The target is a DUF2513 domain-containing protein from Bacillaceae.

Target sequence: MKLNHDLIRDLLLAIEEISNGHANFYIETIAQEHLPQYDFEEVEYHNMQLAQAGLIKVANKNSHYVLDLTWDGHQYIASIREQSIWNKTKTVVQPFGVVTLDVIKDVATKFIAKSIGIE

Starting nanobody binder, numbered sequentially along its chain: QVQLQESGGGLVQAGGSLRLTCALSERNDDIDPYGWFRQPPGKEREFVASLYEIVGITHYTDSVKGRFTISRDNAENTLYLQMNSLKTEDTAVYYCAAADKDDYPDGPDYIYWGQGTQVTVSS

Every structure and outcome here is a computed prediction, with no binding measurement behind it.

## Step 1: Position 102

What does D102->I do in the binder's CDR3?

Prediction: The swap is advantageous, and this design becomes the template. Aspartate only grazes target K88, whereas isoleucine packs against K88, T91 and F111, probably because a hydrophobic branch suits the ring and the lysine's carbon chain. Binder D103 gains a backbone hydrogen bond to target T91, Y104 trades target K88 for K90, and Y52 leaves T91.

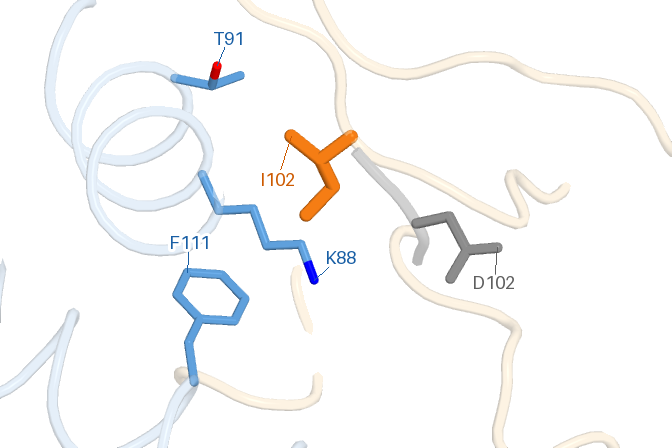
D102->I near target K88, T91 and F111, with the old side chain overlaid in gray, the new in orange and target residues in blue. Each close-up shows one of several predicted models, with close polar atoms joined by dashes; the description keeps to bonds found in a majority of the models.

## Step 2: Positions 58 and 59

How does T58->Y + H59->Y fare in CDR2?

Prediction: The pair is very damaging. Binder position 58 loses its faint touch on target F96. Y59 keeps histidine's hydrogen bond to the target V92 backbone and its packing on P95 and F96, but both it and binder V55 stop packing on V92. This step cannot separate the two swaps.

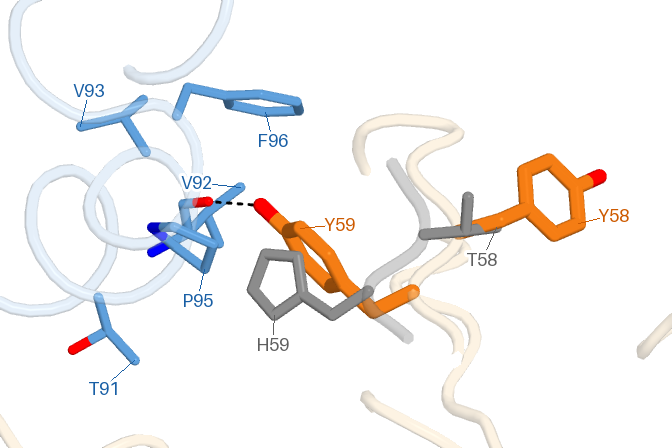
T58->Y + H59->Y near target V92, P95 and F96.

## Step 3: Position 104

What follows from Y104->Q in CDR3?

Prediction: Glutamine is harmful. Tyrosine lies against target N87, K90 and T91, while glutamine finds no lasting contact, suggesting that this helical surface prefers a broad ring. Binder D103 picks up target N87 and K88 but loses its hydrogen bond to T91, and binder V55 gains a backbone bond to target K110.

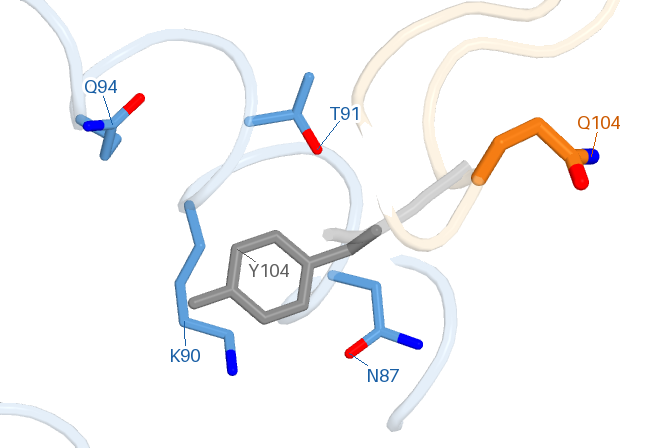
Y104->Q near target N87, K90 and T91.

## Step 4: Positions 29 and 107

What about D29->N + G107->N, in CDR1 and CDR3?

Prediction: Together they are highly damaging, and the binder has no reliable placement. In the template, binder D29 just brushes target K114, and binder G107 brushes target T91. Such light contacts do not explain the result, and either swap could be responsible.

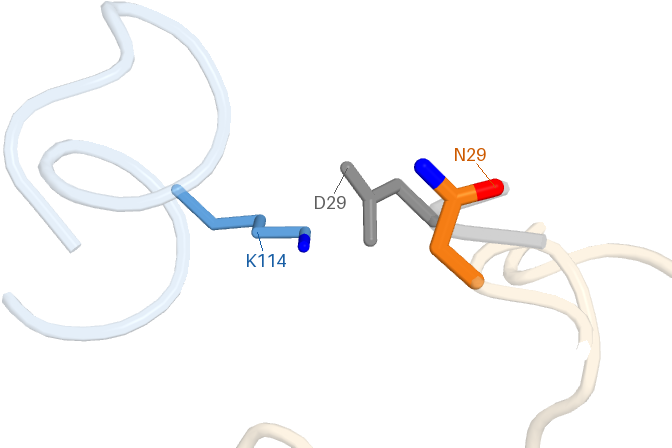
D29->N near target K114.

## Step 5: Position 32

How does the template respond to D32->A in CDR1?

Prediction: The change is very harmful. Aspartate hardly reaches target F111, and alanine makes no stable contact. Binder I31 gains target K88, but I102 loses it, and D103 loses its bond to target T91. D32 may therefore act indirectly, by helping to position CDR3.

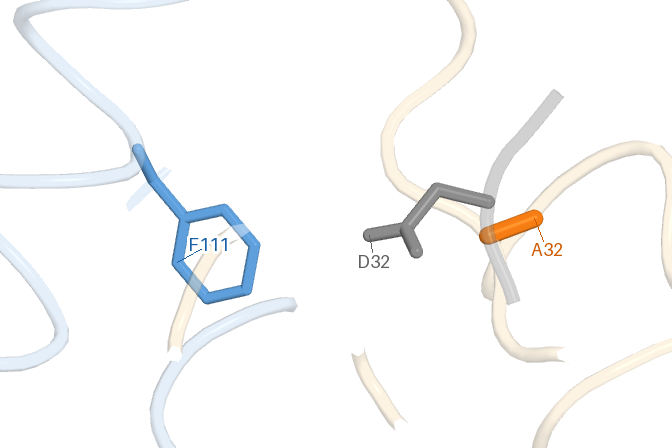
D32->A near target F111.

## Step 6: Positions 102 and 104

Where does I102->D + Y104->A leave the design?

Prediction: The combination proves severely damaging. Binder position 102 goes from packing on target K88, T91 and F111 to skimming K88, and alanine drops the ring's contacts with N87, K90 and T91. Binder D103's hydrogen bond disappears too. Removing two large packing side chains together probably leaves CDR3 little to hold with.

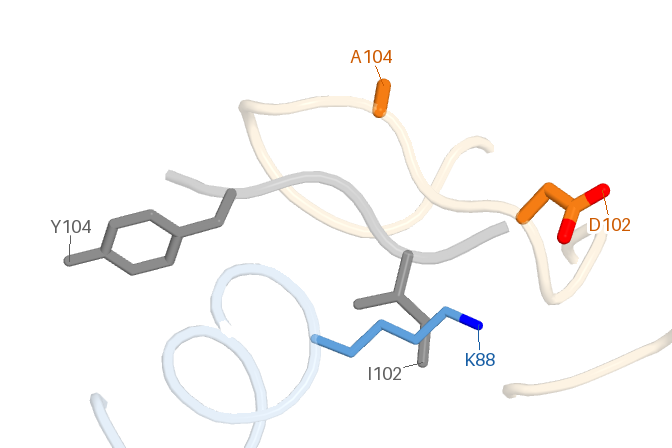
I102->D + Y104->A near target K88, with the old binder overlaid on the new pose.

## Step 7: Position 107

What happens with G107->D in CDR3?

Prediction: It is strongly harmful, leaving no dependable pose. The binder's glycine barely meets target T91, so lost contact explains little. Glycine permits tight turns and takes little room, and the loop may need either property. That would also fit the asparagine in step 4.

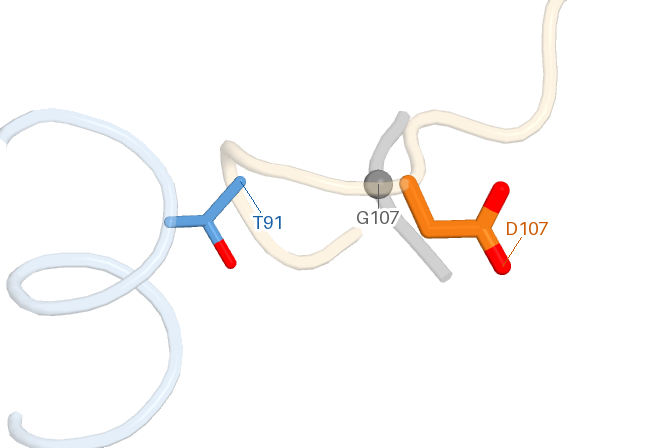
G107->D near target T91, overlaid on the template's pose.

## Step 8: Position 103

How does D103->S affect the design?

Prediction: Serine is damaging. The binder's backbone hydrogen bond to target T91 fades to a faint touch, while I102 loses target T91, Y104 loses N87 and V55 loses V92. New contacts, from binder V55 to target K110 and binder P105 to target P95, do not compensate. Since the lost bond comes from the backbone, the side chain probably influences how the loop sits.

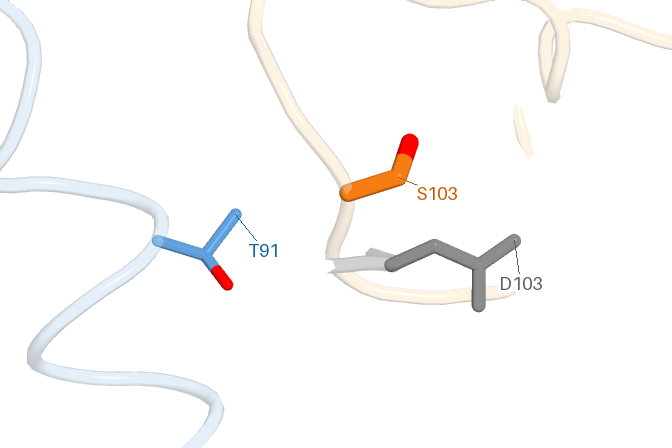
D103->S near target T91, with the old binder overlaid on the new pose.

## Step 9: Position 59

What does H59->Y do alone?

Prediction: This single swap is very damaging. Tyrosine retains the bond to the target V92 backbone and the packing on P95 and F96, losing only the packing on V92. Histidine's smaller ring may fit more snugly, though the contact change is modest for so large an effect. This swap could by itself account for step 2.

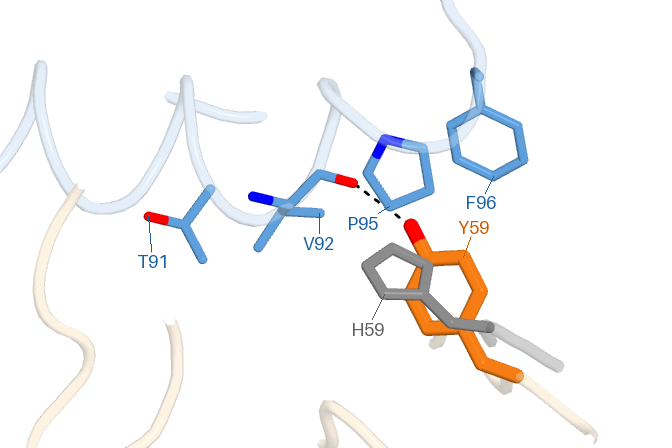
H59->Y near target V92, P95 and F96.

## Step 10: Positions 59 and 104

What comes of H59->Q + Y104->W?

Prediction: The two are markedly harmful. Binder Q59 bonds to the backbone of target T91 and V92, but keeps only P95 of histidine's packing partners. W104 shifts from target N87, K90 and T91 to K88, T91 and F111, the very residues binder I102 now loses. Tryptophan seems to displace isoleucine, although neither swap is isolated.

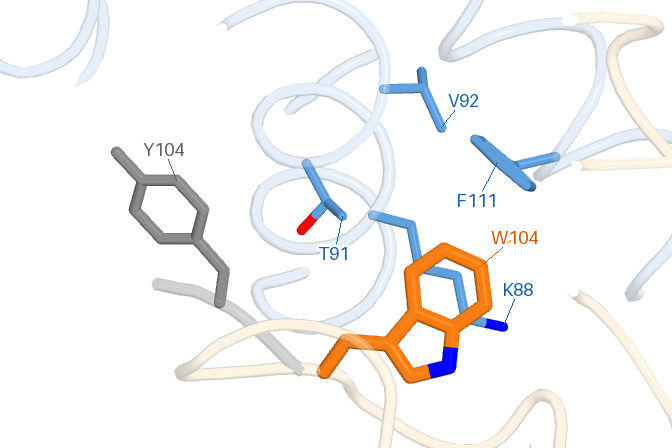
Y104->W near target K88, T91 and F111, with the old binder overlaid on the new pose.

## Step 11: Positions 55 and 59

How does V55->G + H59->Y play out in CDR2?

Prediction: The outcome is heavily damaging, with no trustworthy pose. In the template, binder V55 packs among target V92, V107, K110 and F111, a largely nonpolar patch that glycine has no side chain to fill. Because H59->Y is already very harmful, glycine's share is unknown.

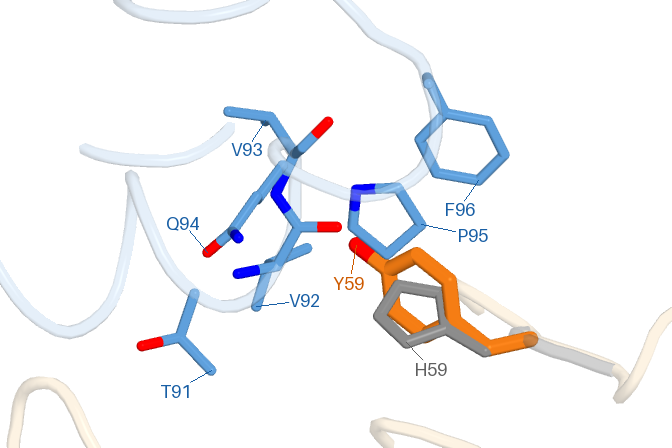
H59->Y near target V92, P95 and F96, overlaid on the template's pose.

## Step 12: Position 52

What is the effect of Y52->L in CDR2?

Prediction: Leucine is very harmful, and the model cannot place the binder with confidence. Binder Y52 packs only on target V92, so being hydrophobic is apparently not enough here. The aromatic ring may also brace the surrounding loops.

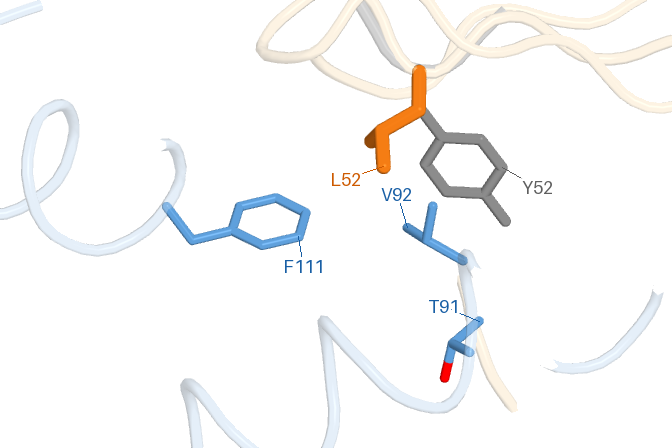
Y52->L near target T91, V92 and F111, overlaid on the template's pose.

## Step 13: Positions 103 and 104

What does D103->Y + Y104->F bring to CDR3?

Prediction: The pair is helpful, and it joins I102 in the new template. Binder Y103 keeps the backbone bond to target T91, and F104 packs on N87, K90 and T91 just as tyrosine does, so the hydroxyl looks dispensable. These unchanged contacts do not explain the gain, and neither swap can be credited alone.

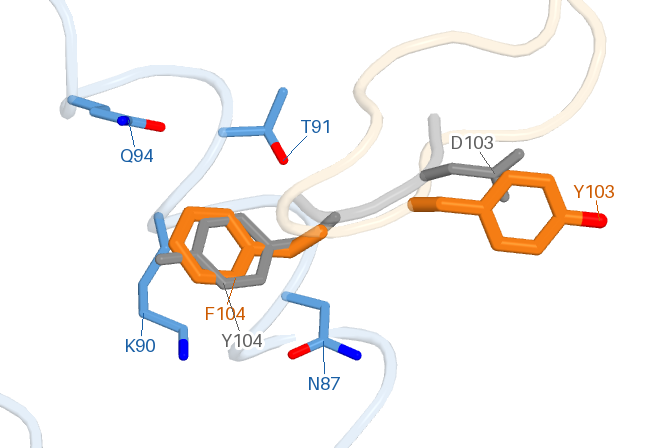
D103->Y + Y104->F near target N87, K90 and T91.

## Step 14: Positions 52 and 102

How does this template take Y52->L + I102->Y?

Prediction: The swaps are severely harmful, and no credible pose emerges. They replace the binder's ring on target V92 and its isoleucine on K88, T91 and F111. Y52->L alone has the same effect in step 12, so little can be inferred about tyrosine at 102.

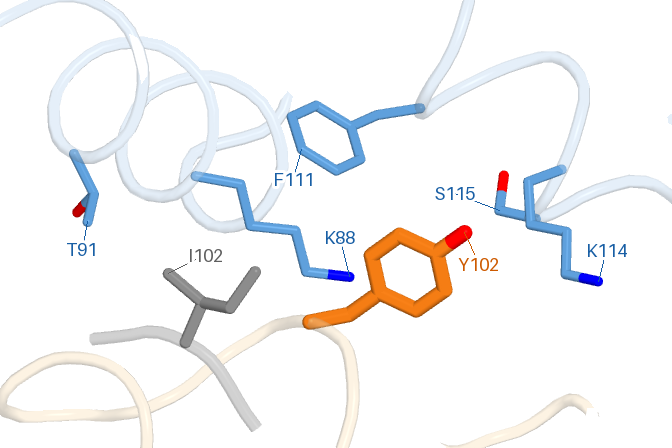
I102->Y near target K88, T91 and F111, overlaid on the template's pose.

## Step 15: Positions 33 and 104

What results from P33->Q + F104->D, in CDR1 and CDR3?

Prediction: This pairing is highly damaging. Binder position 33 has no stable target contact either way, while D104 gives up the ring's packing and merely grazes target T91. Binder Y103 gains target K88, T91 and V92, but V55 loses V107, H59 loses packing on V92, and I102 loses K88. The missing ring is a plausible cause, though proline may also matter for loop shape.

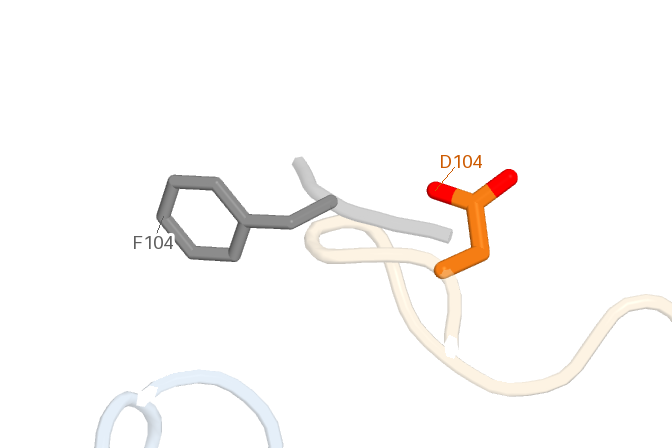
F104->D with the old binder overlaid on the new pose and no target residue near enough to draw.

## Step 16: Position 102

What difference does I102->L make?

Prediction: The swap is harmful. Leucine still packs on target K88 and T91 but misses F111. The two side chains are equal in size, so isoleucine's branching close to the backbone probably provides the better fit.

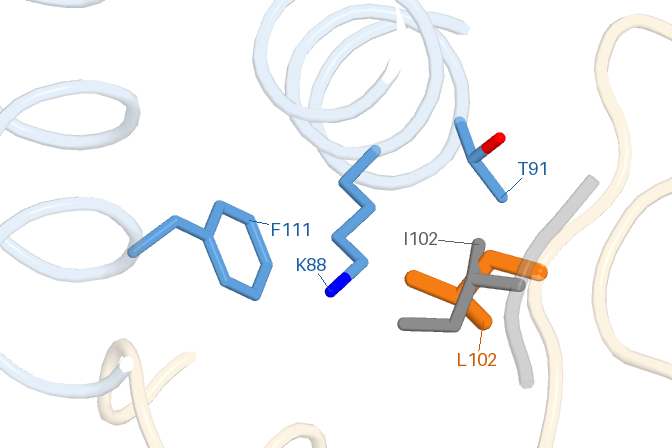
I102->L near target K88, T91 and F111.

## Step 17: Position 102

And what does I102->D do on its own?

Prediction: Aspartate is damaging. It only brushes target K88, abandoning T91 and F111. Binder Y103 loses its bond to target T91, and F104 loses N87 and K90. Binder Y52 returns to target T91, and K101 and Y103 engage target K88, without making up the loss. Despite the nearby lysine, nonpolar packing seems to matter more than an opposite charge.

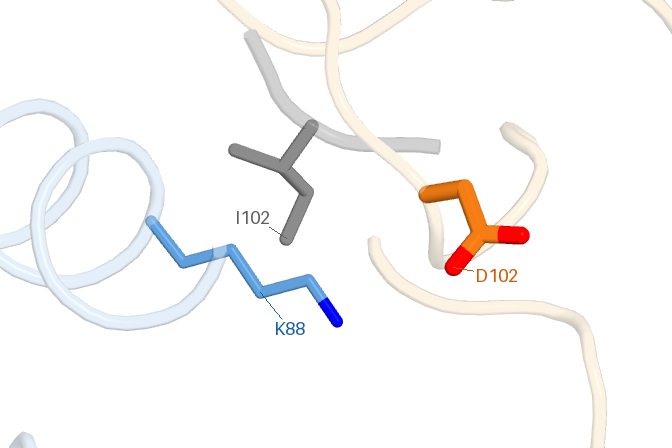
I102->D near target K88, with the old binder overlaid on the new pose.

## The resulting design

The best design is the template from step 13. It carries D102->I + D103->Y + Y104->F, has a confidently modelled interface, and is predicted to improve on the start.

Final sequence: QVQLQESGGGLVQAGGSLRLTCALSERNDDIDPYGWFRQPPGKEREFVASLYEIVGITHYTDSVKGRFTISRDNAENTLYLQMNSLKTEDTAVYYCAAADKIYFPDGPDYIYWGQGTQVTVSS

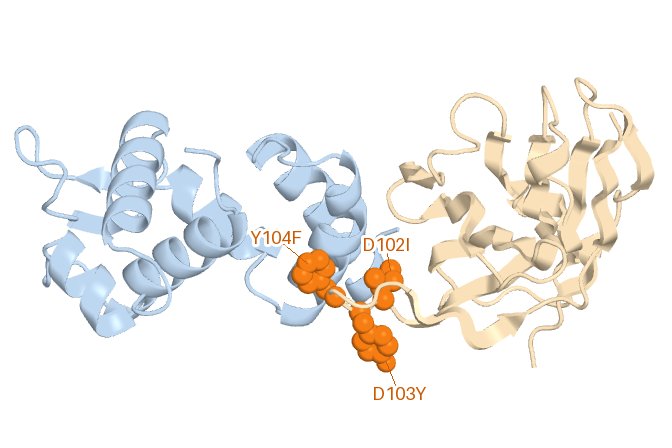
The final complex, with the target in pale blue, the binder in pale orange and side chains that differ from the start as orange spheres.

## What this target wants

The predictions favor nonpolar and aromatic packing against the target's helices, supported by hydrogen bonds involving the backbone. In the binder's CDR3, they favor isoleucine at 102, spanning target K88, T91 and F111, and phenylalanine or tyrosine at 104, against N87, K90 and T91. Position 103 should preserve the backbone bond to target T91, as tyrosine and aspartate do.

In CDR2, they favor keeping Y52 on target V92, and H59 bonded to the V92 backbone and packed against V92, P95 and F96. Binder I54, V55 and I57 add hydrophobic cover over target V92, F96, V107, K110, F111 and K114, though none is tested alone.

The predictions argue against leucine or aspartate at binder position 102, serine at 103, glutamine at 104, tyrosine at 59 and leucine at 52. They also favor leaving binder D32 and G107 in place, since both appear important despite scarcely touching the target.